The starting design was a minibinder of 78 residues, modelled with three of its strands and the adjoining loops lying against a bacterial GTP-binding protein.

Target sequence, possibly one domain of the protein: MSKYPDNIVFNYEDNEFDAYKKEYPTSTTSQKFSIDVIDKSLPHECIKHFETQIKELQQTYKKIKEEYEWTELIYKSDYRFKPDVGSIYHLYQKKDKTNFLSIIEPDSWNQNYIGSFRLLSFGKWKKV

Starting binder sequence: QKLLEFEVEDENGETVKYAFYRLNQNGRTKYYLLVYDPEDDVWLPDSAHSSAARAKIALREVLGLSEDYDEFVEVIDQ

Backbone model:
């Protein structure tokens, strides 16, 4: 059995050599600085900084997904007019579960109200 | 604002109900013609127009030669 890999005896620059068991080949299989493995070695405020950035990305992703889902729902709904950018329209569901878009406000009739939406640039819809 | 609600007879003698709305949206006046669907008991937007002139054309199409057209045009122009 080899006594020591050559990583030990030579001037390897960093951290290579404590309880660190992985060799440093040229592949990603030797990743040694993943956040999951070395998060205890980072300053506490540094770890919190990264956790905050990830949380903000997750919130942004959820917002984009929600807008996409509303936009898709409206384009699948029944309407025959061309909506104007910047205008608000109201989405309702018929008894047969099909949706339709209207200008009539929810307080003016007894339709099953889903929500109100504004048409934005690029053809996306924002729930208002 | 709903400006008009009226009925016409279609080719089969059946009554078709319409409503005509004027809205201010984004600082612009918009006109909507809605048609009543009695099966679902719902008013559905049938067309949208960015000018009174286009709205009057749509109104003429649903009224045909009805004498009511001139009266309804006066309501729209108020």

The binder's Tyr21, Leu23, Tyr32 and Leu34 gathered around target Ile103, while its fourth strand ran past target Phe81, Phe100 and Trp109. Two salt bridges joined binder Lys30 to target Asp84 and binder Asp40 to target Lys94. No structure or outcome here was measured: each effect on binding was judged from a predicted model of the interface. Every edit was made in the binder, starting from the best design so far.

Trial 1 changed Tyr32 to Met. The tyrosine had rested against target Phe81, Tyr89 and Ile103 and formed a hydrogen bond with Tyr89. The predicted effect was strongly negative, and the binder could no longer be placed reliably. A slender, flexible methionine probably could not replace a broad ring in this partly aromatic patch.

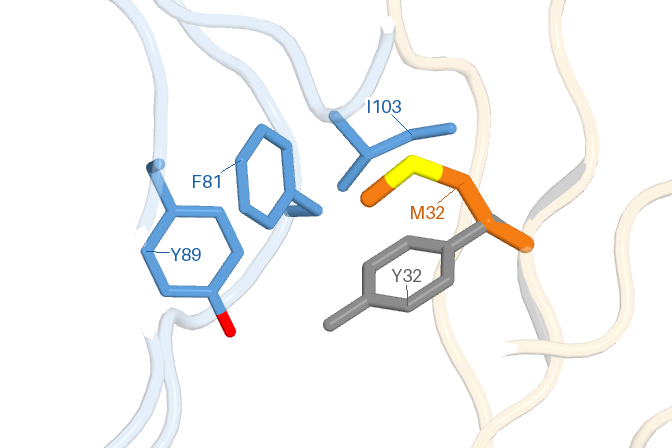
Tyr32 to Met, overlaid on the earlier pose near target Phe81, Tyr89 and Ile103, with the old side chain gray, the new one orange and target residues blue. Only one of the repeated predictions is pictured each time, with dashes for its possible hydrogen bonds; some don't hold up in repeat predictions, and the text doesn't count them.

In trial 2, Lys30, which lay against target Asp84 in a salt bridge, became Ser. This had a large negative effect in the prediction, leaving the binder's position uncertain. Serine has neither the charge nor the reach of lysine, so loss of the ion pair was the likely cause.

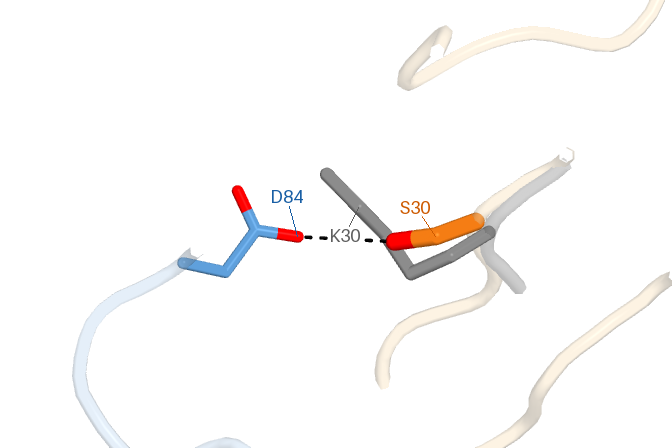
Lys30 to Ser, beside target Asp84.

Trial 3 took Asn26 to His. From its loop, the asparagine had touched target Gly86 and hydrogen-bonded to the backbone of Val85 and Gly86. The predicted effect was negative. Histidine lost those contacts and only grazed target Arg118, suggesting that its ring could not meet the backbone as the small amide had.

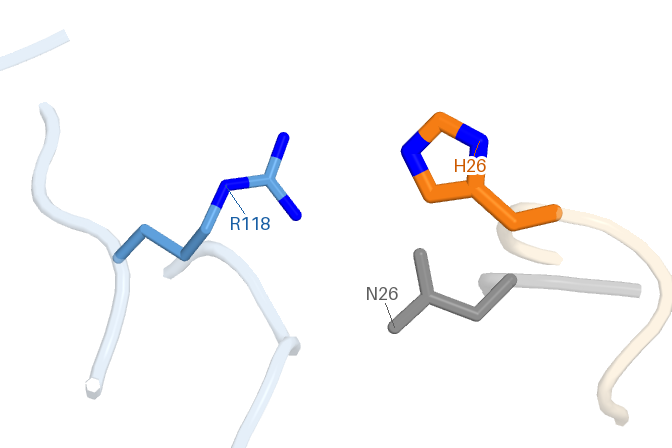
Asn26 to His near target Arg118, with the old binder overlaid on the new pose.

Trial 4 combined Gln25 to Asn with Asp40 to Tyr. The glutamine had touched target Ser87, and the aspartate had paired with target Lys94. Together they had a strongly negative predicted effect, and no dependable arrangement emerged. Either the shorter amide or the missing charge could have been responsible.

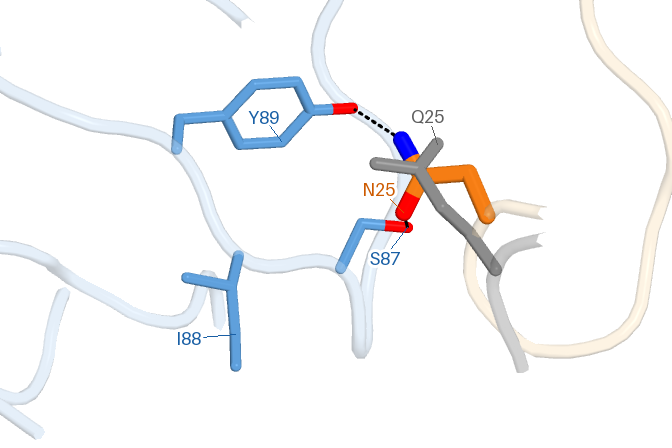
Gln25 to Asn, near target Ser87, Ile88 and Tyr89.

The edit in trial 5 was Val42 to Tyr, at a fourth-strand position touching target Phe100, Trp109 and Gln111. Its effect on predicted binding was negative. Tyrosine kept Phe100 and reached Lys94 but left the other two, while binder Leu44 shifted from Phe100 to target Arg80. The ring may have been too bulky to sit there without disturbing its neighbour.

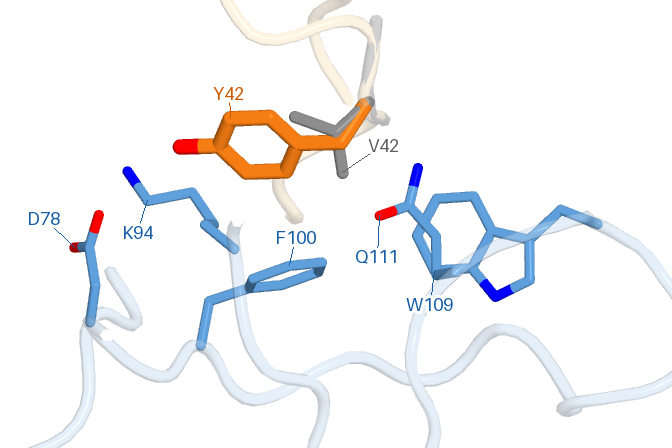
Val42 to Tyr, among target Asp78, Lys94, Phe100, Trp109 and Gln111.

Trial 6 paired Tyr21 to Leu with Ser47 to Thr. Tyr21 had leaned on target Ile103, whereas Ser47 only brushed target Phe81. The prediction showed a large negative effect and no trustworthy placement. Removing the ring seemed the likelier cause, although neither edit was tested alone.

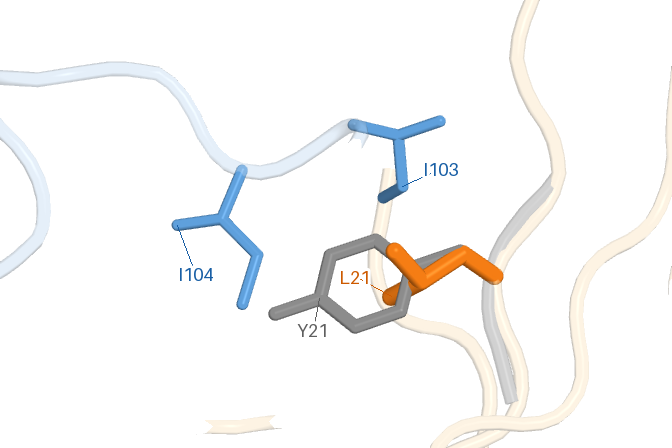
Tyr21 to Leu, overlaid on the earlier pose beside target Ile103 and Ile104.

Trial 7 changed Asp41 to His and Ala48 to Ser. The backbone of Asp41 had hydrogen-bonded to target Gln111, and Ala48 had touched target Phe81. The predicted effect was about neutral, so the starting design was retained. Histidine made only faint contact with Gln111, while serine kept Phe81 and bonded to the backbone of target Lys82. One hydrogen bond may simply have offset the other.

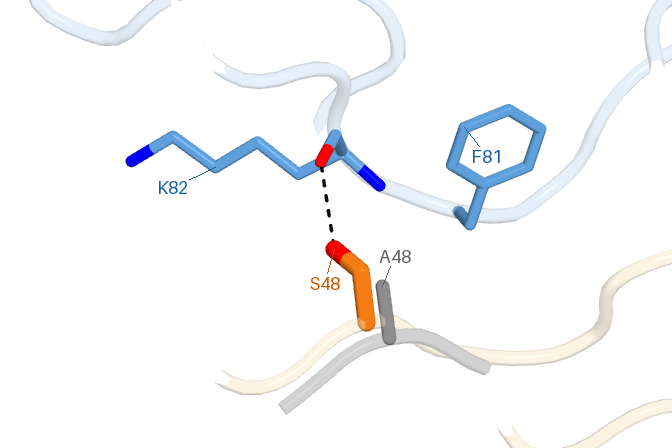
Ala48 to Ser, beside target Phe81 and Lys82.

Trial 8 brought together Tyr32 to Trp and Leu44 to Met. The tyrosine had sat among target Phe81, Tyr89 and Ile103, and the leucine against target Phe100. The predicted effect was positive, and both edits were carried forward. Tryptophan kept all three neighbours without the hydrogen bond to Tyr89, while methionine held Phe100 and extended to target Asp78. Binder Gln25 and Ala48 lost their contacts. A broader ring, a longer side chain or both may have improved the packing. Set beside trial 1, this suggested that the ring at position 32 mattered more than the hydroxyl.

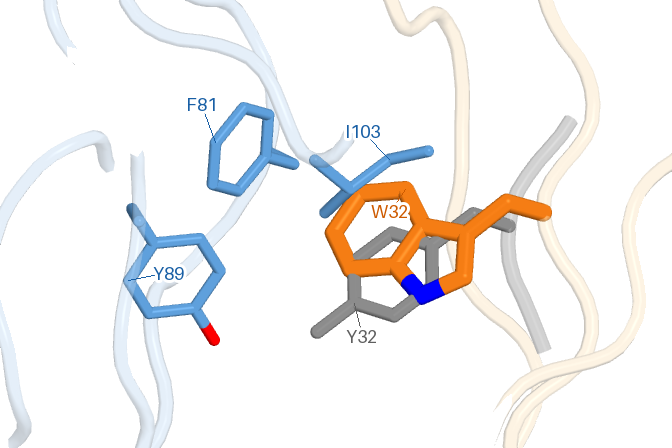
Tyr32 to Trp, among target Phe81, Tyr89 and Ile103.

Trial 9 changed Trp32 to Met and Val35 to Tyr. The tryptophan had covered target Phe81, Tyr89 and Ile103, while the valine had no consistent contact with the target. A strongly negative effect was predicted, with the binder's placement unresolved. This echoed the earlier methionine at position 32, though Tyr35 may also have contributed.

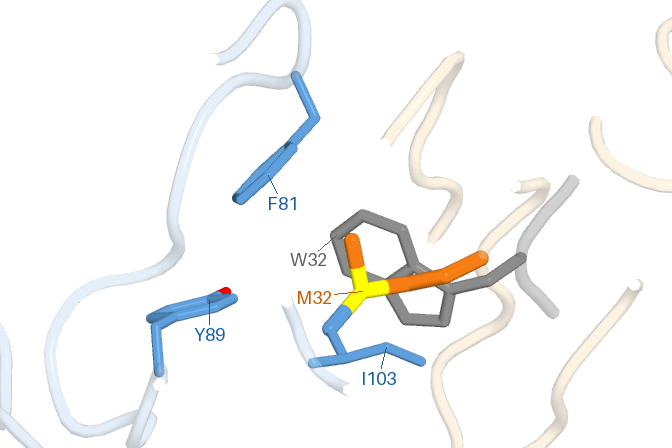
Trp32 to Met, near target Phe81, Tyr89 and Ile103.

In trial 10, Asn26 went to Ser. In the best design so far, the asparagine touched target Gly86 and bonded to the backbone of Val85. The computed effect was large and negative. Serine merely skimmed target Gly86 and Ser87, and was probably too short to keep the hydrogen bond.

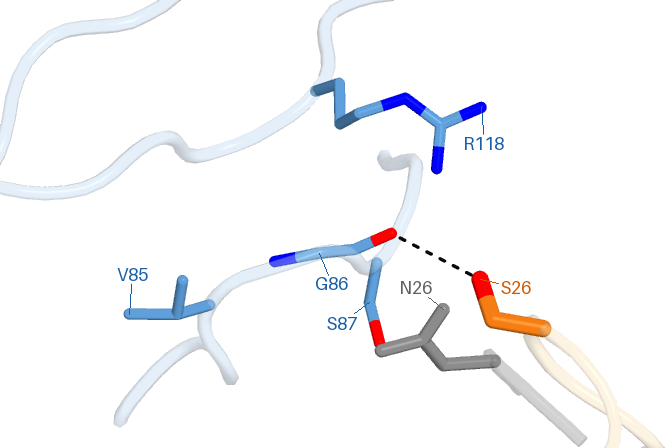
Asn26 to Ser, near target Val85, Gly86, Ser87 and Arg118.

Trial 11 changed Asn26 to Gln, lengthening the side chain that met target Val85 and Gly86. The predicted effect was negative. Yet glutamine preserved both interactions and added packing and a hydrogen bond with target Ser87. The contacts did not explain this outcome, a reminder that more of them need not make a better design.

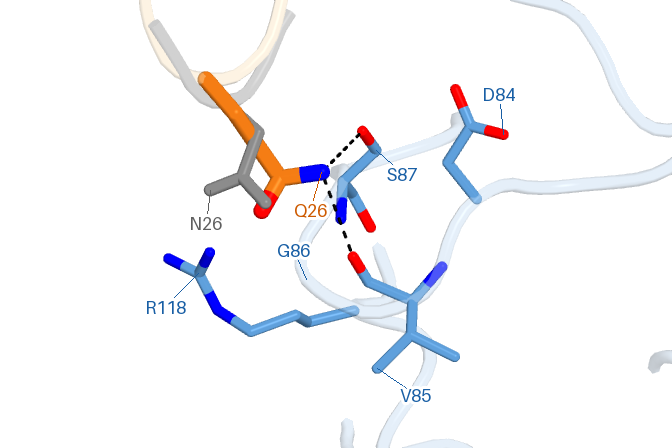
Asn26 to Gln, beside target Asp84 through Ser87 and Arg118.

Trial 12 changed Met44 to Gln, where the methionine had lain against target Asp78 and Phe100. In the prediction, the effect was strongly negative. Glutamine left Phe100 and scarcely reached Asp78. Binder Pro45 also lost target Ser102, and a salt bridge from binder Asp46 to target Arg80 disappeared. Since the two side chains are similar in length, the polar amide was probably a poor partner for the phenyl ring.

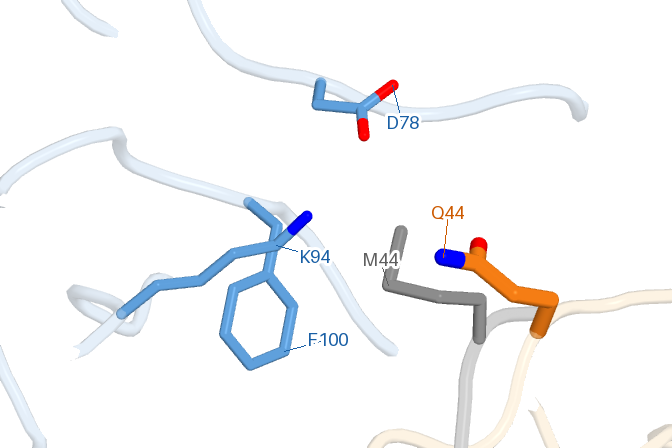
Met44 to Gln, near target Asp78, Lys94 and Phe100.

Trial 13 took Val42, by then touching only target Phe100, to Ile. This had a positive predicted effect, and the variant became the best design so far. Isoleucine contacted both Phe100 and target Lys94. Binder Trp43 gained target Ile104, and binder Asp40 no longer sat close to the like-charged target Asp96. Tyrosine had reached Phe100 and Lys94 too, so the benefit probably came from fit: slightly more bulk, with the strand-friendly branching of valine preserved.

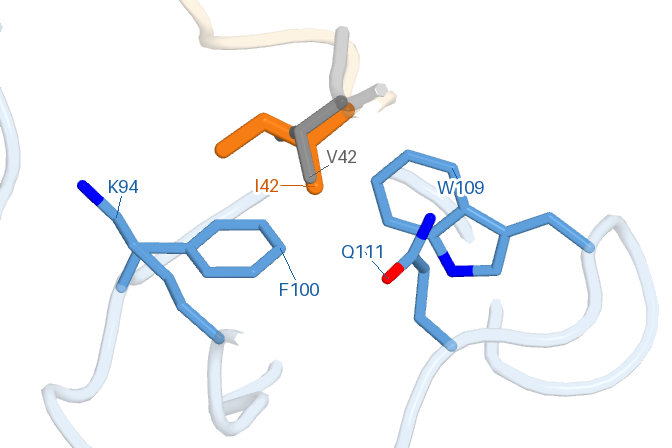
Val42 to Ile, among target Lys94, Phe100, Trp109 and Gln111.

In trial 14, Leu23, which rested on target Ile103, became Phe. The effect was predicted to be strongly negative. Phenylalanine still touched Ile103, but binder Tyr21 lost that contact and binder Asn26 left target Val85 and Gly86. Despite gains along the fourth strand, the larger ring appeared to crowd this end of the interface.

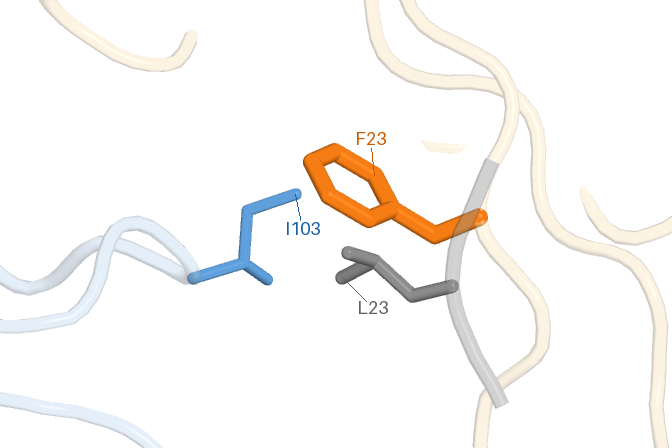
Leu23 to Phe, beside target Ile103.

Trial 15 combined Asn26 to Gln with Pro45 to Leu. The asparagine had met target Val85 and Gly86, and the proline target Phe81 and Ser102. The pair had a large negative predicted effect and yielded no reliable binding position. Gln26 alone had cost less in an earlier design, hinting that the compact, rigid proline mattered as well.

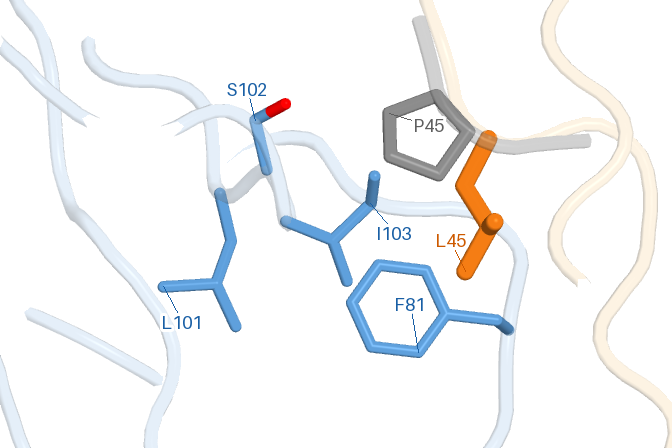
Pro45 to Leu, overlaid on the earlier pose near target Phe81, Leu101, Ser102 and Ile103.

Trial 16 changed Trp43 to Pro, at a position touching target Ile104 and Trp109. The predicted effect was positive, and the edit was kept. Proline retained only Trp109, and binder Asp41 lost its backbone bond to target Gln111. However, binder Ile42 now reached Trp109, while binder Met44 touched target Arg80 and binder Asp37 formed a salt bridge with it. Removing bulk or restraining the backbone may have let the neighbouring residues settle more favorably.

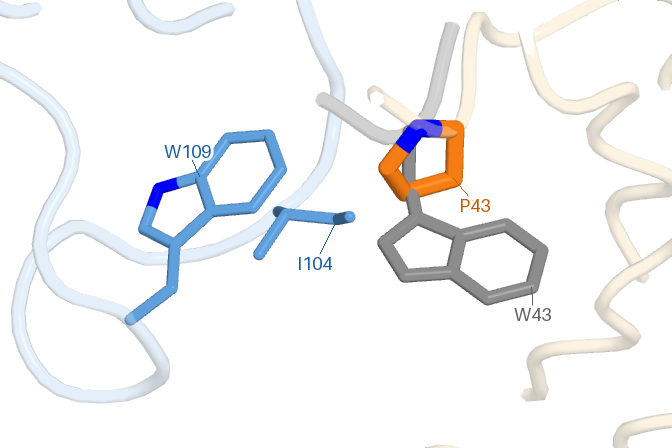
Trp43 to Pro, beside target Ile104 and Trp109.

Trial 17 changed Lys30, the partner of target Asp84, to Arg. The predicted effect was essentially neutral, and lysine stayed. Arginine formed the same salt bridge, suggesting that either long, positive side chain could serve.

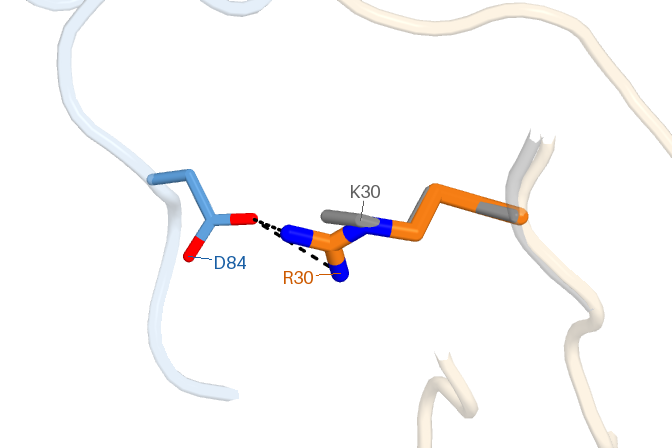
Lys30 to Arg, beside target Asp84.

The best design overall came from trial 16 and carried Tyr32 to Trp, Val42 to Ile, Trp43 to Pro and Leu44 to Met. Its interface was confidently modelled, and its predicted binding was far better than that of the start.

Final binder sequence: QKLLEFEVEDENGETVKYAFYRLNQNGRTKYWLLVYDPEDDIPMPDSAHSSAARAKIALREVLGLSEDYDEFVEVIDQ

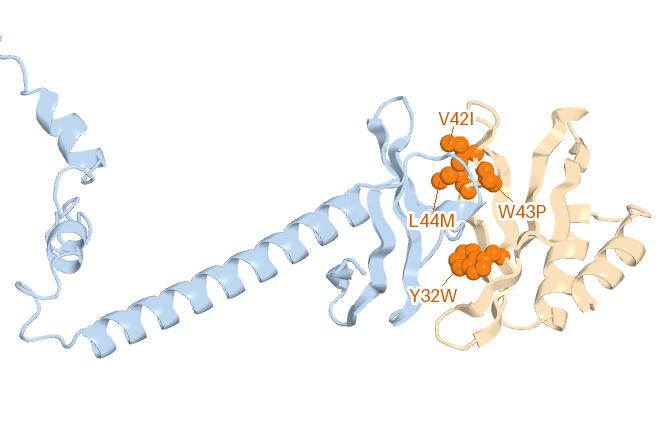
The whole final complex, with the target pale blue, the binder pale orange and side chains that differ from the start as orange spheres.

For this target, the predictions favored a largely nonpolar interface supported by complementary charges. Binder position 32 called for an aromatic ring against target Phe81, Tyr89 and Ile103, with tryptophan in the best design. Binder Tyr21, Leu23 and the untested Leu34 completed the cluster around Ile103. Along the fourth strand, the preference was for medium nonpolar side chains, Ile42 and Met44, against target Phe100, with compact prolines at 43 and 45 facing target Trp109 and Phe81, respectively.

Among the polar positions, the predictions favored lysine or arginine at 30 opposite target Asp84, and asparagine at 26 beside target Gly86. Binder Asp37 paired with target Arg80 and Lys94, and Asp40 with Lys94, though neither was tested alone. The edits to avoid were methionine at 32, serine at 30, aromatic bulk at 23 or 42, a polar amide at 44, and histidine, serine or glutamine at 26.